Side-chain replacements in a minibinder against a Bacteroidales nucleotidyltransferase domain-containing protein

Target sequence: MRHQQVINQIRQLLKRVVPEAEVILYGSQARGDAQNESDIDLLILINDKVLTPEYEHTIIRALYELEVASGVIISPIIMSHQQWNNRPFHTPFSINIMNEGVIL

Starting binder, 74 residues: QEEYFEIILPLYFGRKSDDPKEKKAGFRFAANKAIERRNKYLARKVKKYYEVLVDQGLGEELKPIHEEVLEVLR

A model of the two together, with the target as the first chain:
């Protein structure tokens, strides 16, 4: 995977900030066809009882700071497990994650 | 700091929204800031987001602004 150093930093960062989250890498990094300018696509799944706008801001802020420091674009989407499980299976987003998602 | 609150957060929540108008508004605002400030980092964020919008069928009306964003990256 390209940007493996940054992916490792993401893993360590999210273990500190949101240790209960399930973090799924998808897109070109997960497929193994990433280019130098490819972003890192993340689905971050959090317990429904903990996910608040304030908590979401904390996670996005931490990832933004890493993005700025590393020069690698990080594209997160944060959902609760309930929101994820209630999505239609037929969307390209859901299909891509089910087919290629890598748990960090 | 003002980049994060003013631009990055609205871009994130625009992308997360199910409303196409909110998705496009977040894109336009961030794109205009990237162009105005000649900010290559914002231009890269916006360029990636444009690709997402095209995949969702929302890219046609945003193409002129996207072309200006690409000029920032030249």
């Amino acid at each position: 995977m390209r940007h493996q150093q940054v992916i490792n930093q993401i893993r360590q960062l999210l273990k500190r900030v949101v240790p209960e989250a399930e973090v799924i890498l998808y897109g070109s990094q997960a497929r193994g066809d990433a280019q130098n300018e490819s972003d890192i696509d993340l689905l971050i799944l959090i317990n429904d009882k903990v996910l608040t706008p304030e908590y979401e801001h904390t996670i996005i802020r931490a990832l933004y700071e890493l993005e700025v420091a590393s020069g690698v674009i990080i594209s997160p989407i944060i959902m609760s497990h309930q929101q994820w499980n209630n999505r239609p299976f037929h969307t390209p987003f859901s299909i891509n994650i089910m087919n290629e998602g890598v748990i960090l | 700091q003002e980049e994060y609150f003013e631009i990055i957060l609205p871009l994130y929540f625009g992308r997360k929204s199910d409303d196409p108008k909110e998705k496009k508004a977040g894109f336009r605002f961030a794109a205009n800031k990237a162009i105005e400030r000649r900010n290559k980092y914002l231009a890269r964020k916006v360029k990636k987001y444009y690709e997402v919008l095209v995949d969702q069928g929302l890219g046609e009306e945003l193409k002129p602004i996207h072309e200006e964003v690409l000029e920032v990256l030249r």

The site comprises a target helix running from Glu56 to Val68, a strand from Ile74 to Ile78, and loops bearing Asp39, Gly71 and Ile73. The binder's first helix lies against the target helix and reaches the strand, while its third helix meets Tyr64, Glu67 and the loops. All structures and binding effects described here are computed, not measured. Each step is compared with the parent sequence, the best design up to that point, and every replacement is in the binder.

The first step changes phenylalanine 5 to aspartate and phenylalanine 13 to threonine, both in the first helix, and the predicted complex is less stable. Position 5 only grazes target Arg61 with either side chain. Phe13 rests on target Glu56 and His57, whereas threonine just brushes His57, and binder Arg15 leaves target Ile77. Reduced packing may contribute, but the replacements cannot be judged separately.

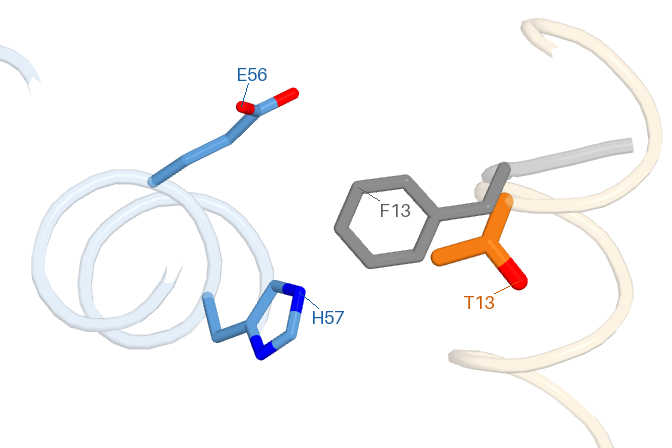
Phenylalanine 13 to threonine beside Glu56 and His57, with the old side chain gray, the new one orange and target residues blue. Here and below, any dashes link polar atoms that lie close in one sampled model; the text follows the consensus of the predictions, so the two can differ.

With phenylalanine 13 to leucine and lysine 16 to arginine, predicted binding is essentially unaffected. Leucine makes only glancing contact with target Pro53 and Glu56. Arginine keeps the lysine's salt bridge to Glu56 and lies against target Leu51, but lacks its hydrogen bond to the Ile78 backbone. The binder shifts, and a new salt bridge from its Glu2 to target Arg61 may help offset the losses. The parent sequence stays.

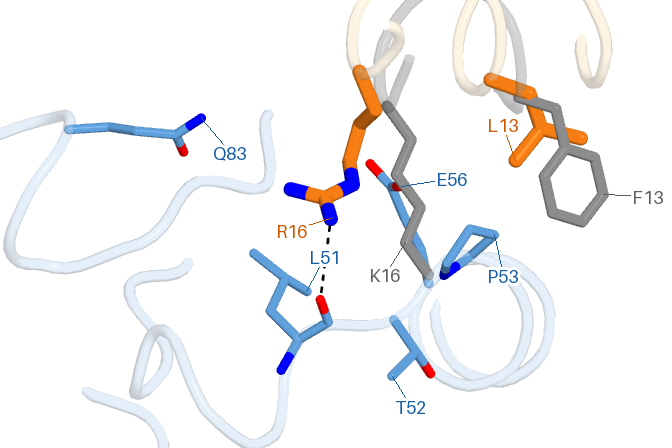
Lysine 16 to arginine and phenylalanine 13 to leucine near target Leu51, Pro53 and Glu56, with the old binder laid onto the new pose.

A variant combining lysine 16 to glutamine with lysine 48 to arginine is predicted to bind worse than the parent sequence. Neutral glutamine touches target Glu56 without the salt bridge or the bond to Ile78, and binder Tyr12 loses both of these partners. In the third helix, Arg48 pairs with target Asp41 in place of Asp39. The disrupted network around Glu56 is a plausible cause.

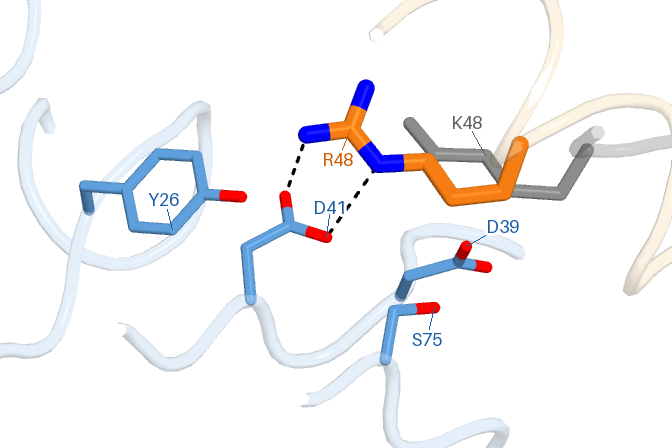
Lysine 48 to arginine among target Tyr26, Asp39, Asp41 and Ser75.

For phenylalanine 5 to asparagine with tyrosine 41 to methionine, the modelled interface binds about as well as before. Position 5 gives up a marginal contact with target Arg61. Tyr41, in the third helix, lies against target Tyr64, Glu67 and Ile73 and hydrogen-bonds to Glu67. Methionine loses that bond and Tyr64 but covers Glu67, Gly71 and Ile73, suggesting that a long nonpolar chain can substitute. Neither replacement is kept.

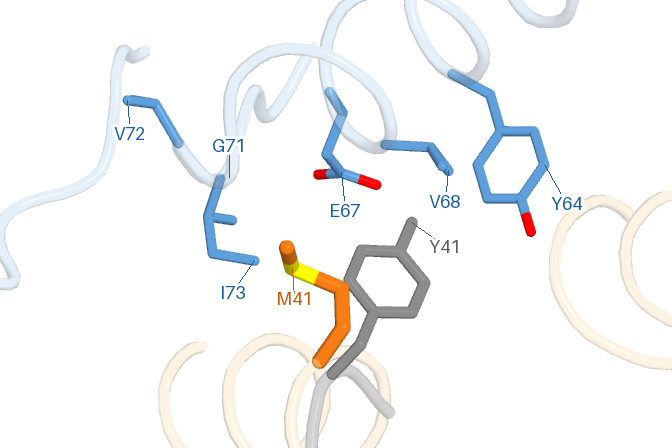
Tyrosine 41 to methionine near target Tyr64, Glu67, Gly71 and Ile73.

Carrying phenylalanine 13 to aspartate and valine 52 to alanine, the complex is computed to be more stable. Aspartate trades the ring's packing on target Glu56 and His57 for a hydrogen bond to His57, a natural partner for a carboxylate. Position 52, in the third helix, has no persistent target contact in either form. Binder Phe5 also settles on target Arg61, and Lys16 on Ile77. The new bond may explain the gain, although it is not tested alone. Both replacements enter the parent sequence.

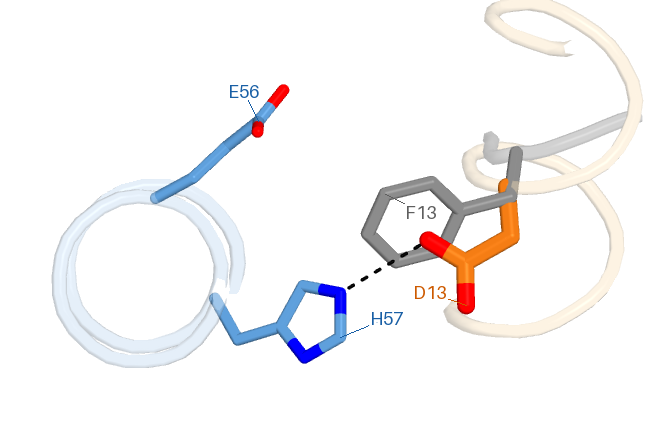
Phenylalanine 13 to aspartate beside target Glu56 and His57.

In the presence of lysine 48 to phenylalanine, predicted binding is enhanced. In the current parent, the lysine touches target Ser75 and forms salt bridges with Asp39 and Asp41. The ring gives these up and lies against Ser38, Asp39 and Ile73, while binder Arg44 gains a hydrogen bond to the Gly71 backbone. Exposed salt bridges compete with water, so covering this surface with a flat ring may be worth more. Phe48 is carried forward.

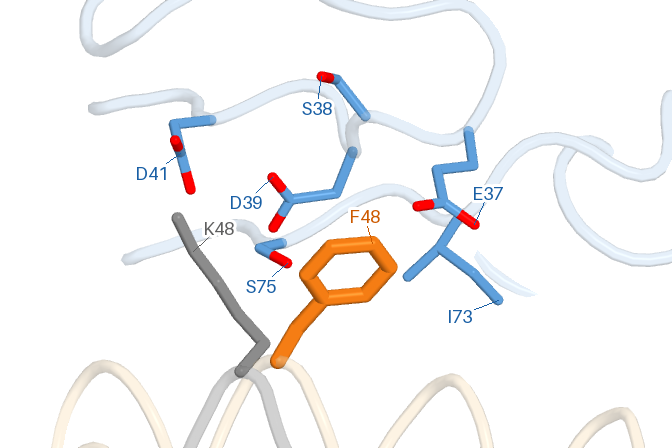
Lysine 48 to phenylalanine among target Ser38, Asp39, Asp41, Ile73 and Ser75.

Relative to this parent sequence, lysine 45 to glutamine with phenylalanine 48 to methionine is expected to bind far worse. The prediction yields no reliable placement of the binder, so the new contacts are unknown. The replacements remove both the ring at 48 and the charge with which Lys45, lying across target Ile73, pairs with Glu67. Either loss could matter.

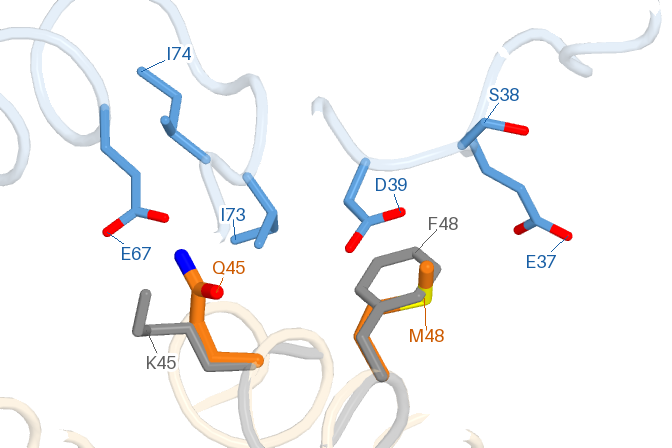
Phenylalanine 48 to methionine and lysine 45 to glutamine near target Asp39, Glu67 and Ile73, with the variant laid onto the earlier design's pose.

For arginine 15 to glutamine with tyrosine 41 to leucine, the modelled interface binds much more weakly. Arg15, in the first helix, lies along target Ser75 and Ile77 and hydrogen-bonds to the Pro76 backbone; the shorter glutamine holds none of these contacts. Leucine keeps only Ile73 among the tyrosine's partners, and the binder moves. Both new side chains seem to lack the necessary reach.

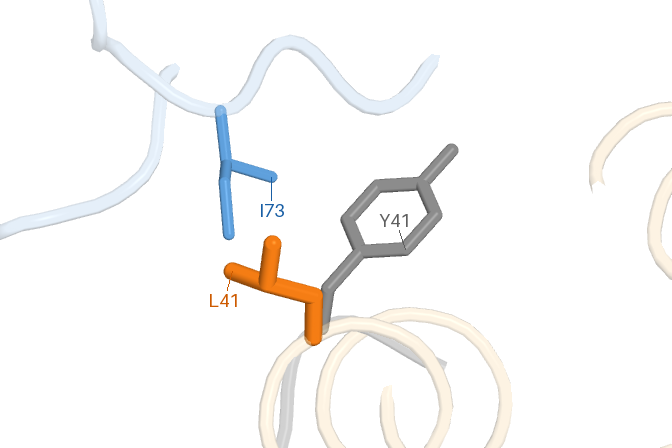
Tyrosine 41 to leucine beside target Ile73, with the old binder laid onto the new pose.

With lysine 16 to leucine alone, the predicted complex is far less stable. Leucine still touches target Glu56 but can neither pair with its charge nor donate a hydrogen bond to the Ile78 backbone. The binder shifts, and its Glu3 and Tyr4 lose their bonds to target Tyr64 and His57. Together with the arginine and glutamine variants, this suggests that position 16 needs a positive charge.

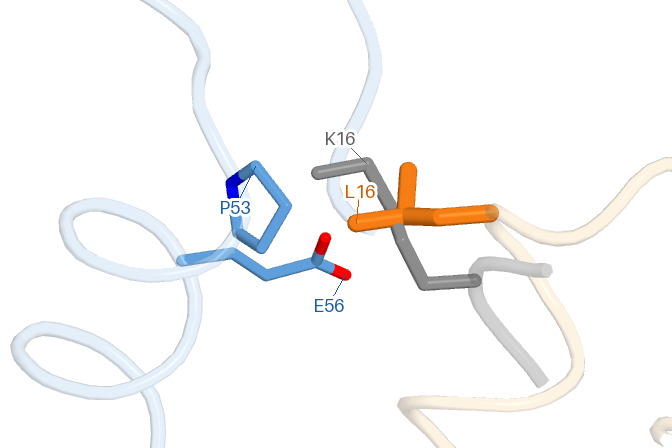
Lysine 16 to leucine near target Pro53 and Glu56, with the old binder laid onto the new pose.

Changing tyrosine 41 to phenylalanine leaves predicted binding about the same. Removing the hydroxyl ends the hydrogen bond to target Glu67, but the ring stays against Tyr64, Glu67 and Ile73 and adds Val68. As with methionine, packing appears to matter more than the bond. The parent sequence keeps tyrosine.

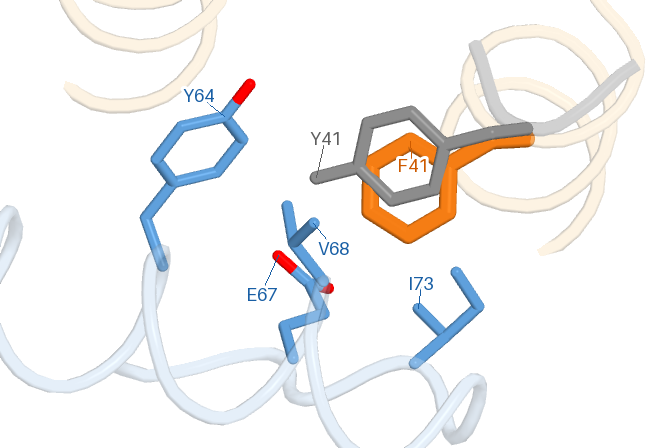
Tyrosine 41 to phenylalanine among target Tyr64, Glu67, Val68 and Ile73.

Arginine 44 to glutamine, in the third helix, is predicted to bind about as well as the parent sequence. Glutamine remains against target Ile73 without the arginine's hydrogen bond to the Gly71 backbone, while binder Lys45 gains one to the Ile74 backbone. The charge at 44 seems dispensable, perhaps because one bond makes up for the other. The replacement is not adopted.

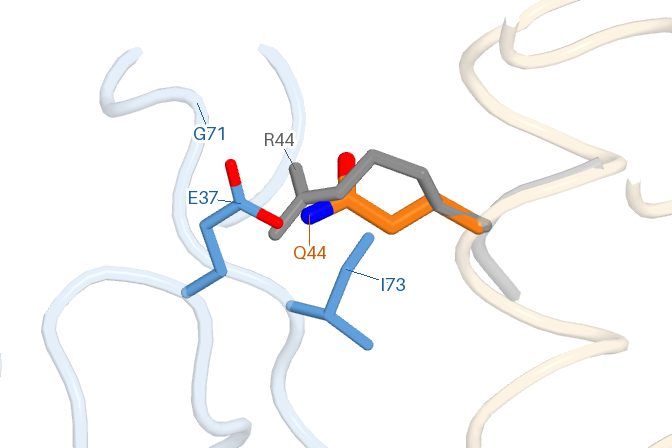
Arginine 44 to glutamine near target Glu37, Gly71 and Ile73.

For the tyrosine 41 to lysine variant, the interface is computed to bind worse. Although target Glu67 is nearby, lysine forms no salt bridge with it and scarcely reaches Ile73. The ring's packing is gone, and binder Lys45 no longer rests on Glu67. A charged tip probably prefers water to this largely nonpolar patch.

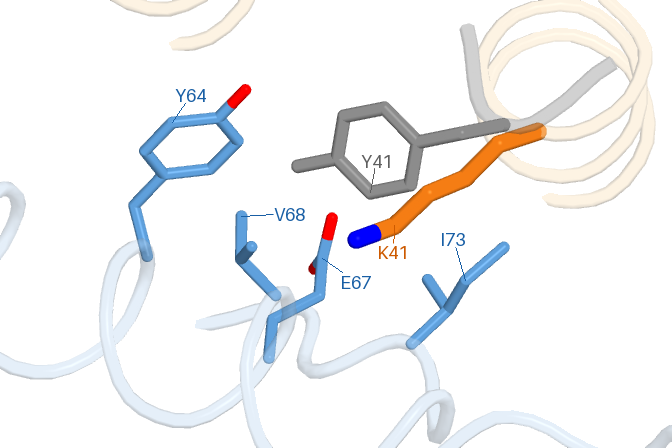
Tyrosine 41 to lysine near target Tyr64, Glu67, Val68 and Ile73.

Carrying leucine 9 to phenylalanine in the first helix, the complex is predicted to be much less stable. Leucine touches target His57, and the larger ring extends to Ile60 and Arg61 as well. However, the binder shifts: its Tyr4 loses Ile60 and the bond to the His57 backbone, and its Glu3 loses Tyr64. The ring appears to gain its contacts by crowding out Tyr4.

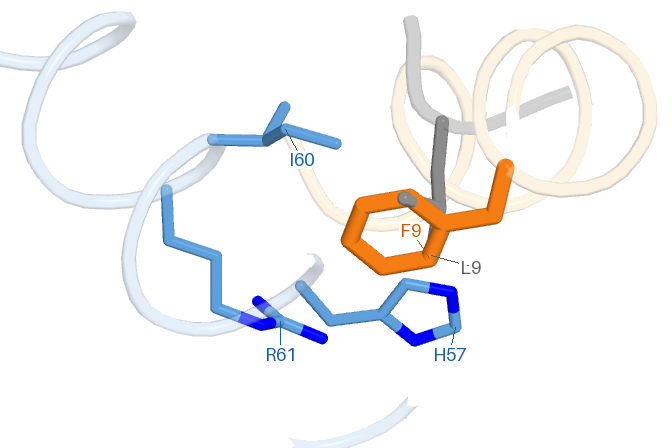
Leucine 9 to phenylalanine against target His57, Ile60 and Arg61.

In the presence of arginine 15 to tyrosine and phenylalanine 48 to methionine, modelled binding is greatly diminished. Tyrosine retains target Ile77 but not Ser75 or the bond to Pro76. Methionine leaves the Ser38, Asp39 and Ile73 surface for Ser75 and Ile77. In the altered pose, binder Glu3, Ile8 and Tyr41 all lose target Tyr64. The two replacements may together draw the binder out of register.

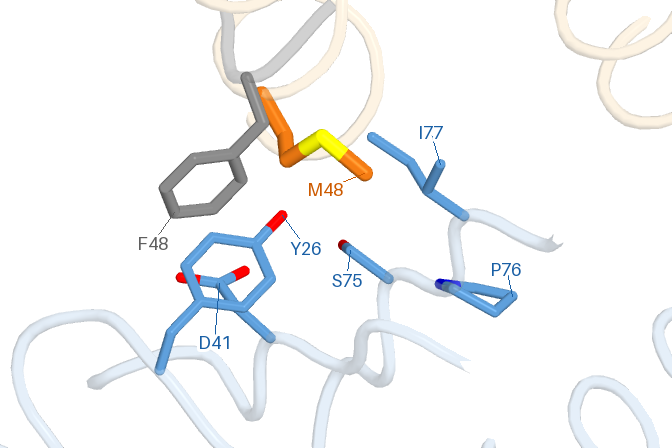
Phenylalanine 48 to methionine near target Ser75, Pro76 and Ile77, with the old binder laid onto the new pose.

Relative to the parent sequence, glutamate 3 to alanine is expected to bind far worse. Glu3, at the start of the first helix, hydrogen-bonds to target Tyr64, which alanine cannot do. Neighbouring Tyr4 also loses target Ile60 and its bonds to the His57 and Arg61 backbone. The glutamate may therefore help seat this whole end of the helix.

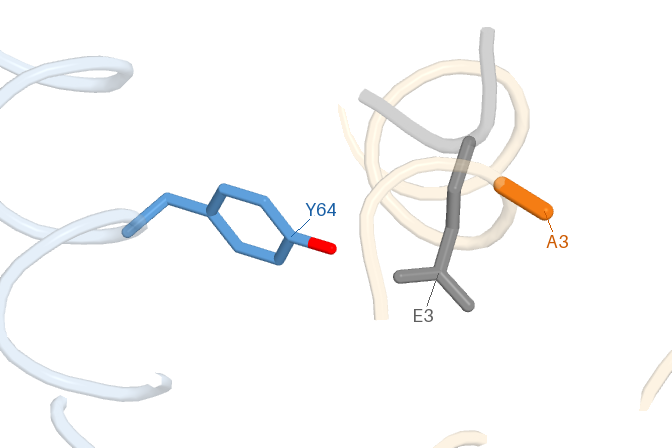
Glutamate 3 to alanine beside target Tyr64.

For tyrosine 4 to leucine with tyrosine 41 to glutamate, the interface is predicted to bind worse. Tyr4 lies against target Ile60, Arg61 and Tyr64 and bonds to the helix backbone, whereas leucine keeps only Tyr64. Glu41 makes little more than a passing contact with Ile73 and brings a like charge near target Glu67. Both replacements reduce packing, and their shares of the loss are unresolved.

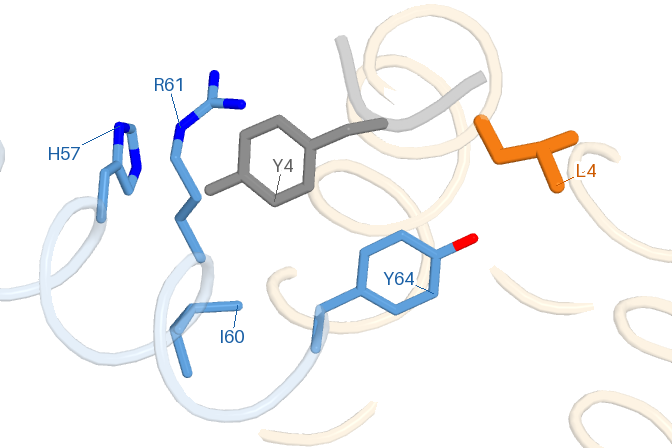
Tyrosine 4 to leucine near target His57, Ile60, Arg61 and Tyr64.

With isoleucine 8 to threonine and phenylalanine 48 to leucine, the computed complex is far less stable. The smaller, polar threonine in the first helix no longer rests on target Tyr64, and binder Glu3 and Tyr4 lose their bonds to Tyr64 and His57. Leu48 keeps target Asp39 and Ile73 but not Ser38. Thinner nonpolar coverage by both helices is a likely explanation.

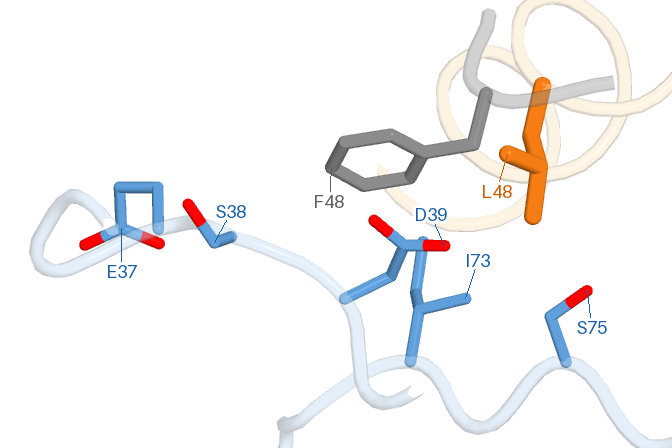
Phenylalanine 48 to leucine near target Ser38, Asp39 and Ile73.

Changing glutamine 1 to serine and arginine 74 to glutamine, at the two ends of the binder, enhances predicted binding. Serine preserves the glutamine's hydrogen bond to target Tyr64 without its packing, and position 74 has no lasting target contact before or after. The contacts do not explain the gain. Both replacements join the parent sequence.

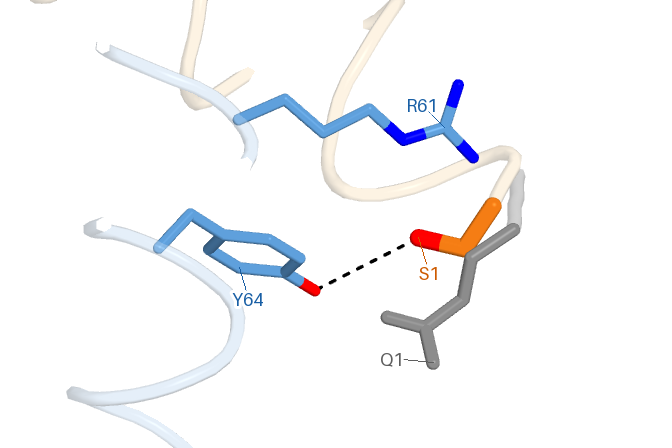
Glutamine 1 to serine near target Arg61 and Tyr64.

Relative to that parent sequence, phenylalanine 48 to lysine is predicted to bind worse. The salt bridges to target Asp39 and Asp41 return, while contact with Ser38 and Ile73 is lost. This reversal agrees with the earlier inference that the ring's packing outweighs charge pairing here, and Phe48 is retained.

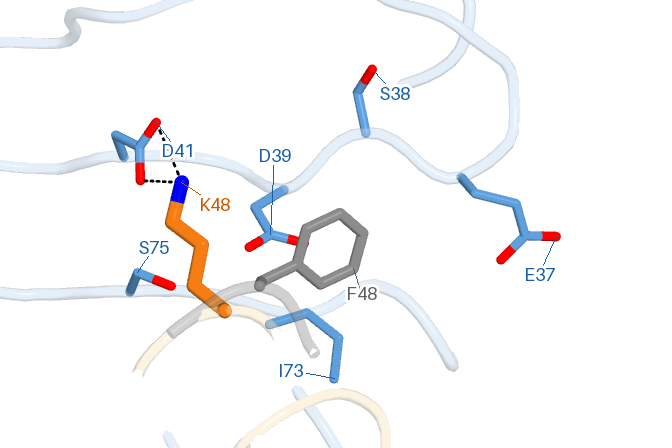
Phenylalanine 48 to lysine among target Ser38, Asp39, Asp41 and Ile73.

The best design overall carries glutamine 1 to serine, phenylalanine 13 to aspartate, lysine 48 to phenylalanine, valine 52 to alanine and arginine 74 to glutamine. It is predicted to bind far better than the starting binder, with a confidently modelled interface.

Final sequence: SEEYFEIILPLYDGRKSDDPKEKKAGFRFAANKAIERRNKYLARKVKFYYEALVDQGLGEELKPIHEEVLEVLQ

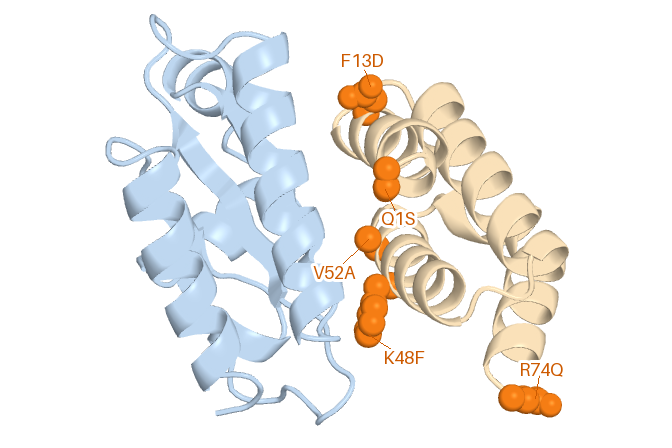
The whole final complex, with the target pale blue, the binder pale orange and the side chains that differ from the start as orange spheres.

Along the target helix, the predictions favor a hydrogen-bond acceptor such as glutamate at binder position 3 and a nonpolar side chain at 8, both facing Tyr64, with Tyr4 against Ile60 and Arg61. Position 9 suits leucine better than a bulky ring, and position 16 calls for a positive charge to pair with target Glu56, which binder Tyr12 also engages. Aspartate at 13 accompanies a predicted gain, but its bond to His57 is not among the final design's contacts, so its role is uncertain.

On the third helix, the predictions favor an aromatic ring or methionine at 41, over target Glu67 and Ile73, and phenylalanine at 48, over Ser38, Asp39 and Ile73. Position 44 tolerates glutamine. Arg15 on the target strand and Lys45 at Glu67 seem worth keeping, although they, like Tyr4 and Ile8, are changed only in pairs. The predictions disfavor removing the charge at 16, shortening 3 to alanine, placing a charge at 41 or restoring lysine at 48, and added contacts that displace Glu3 and Tyr4 from the target helix are best avoided.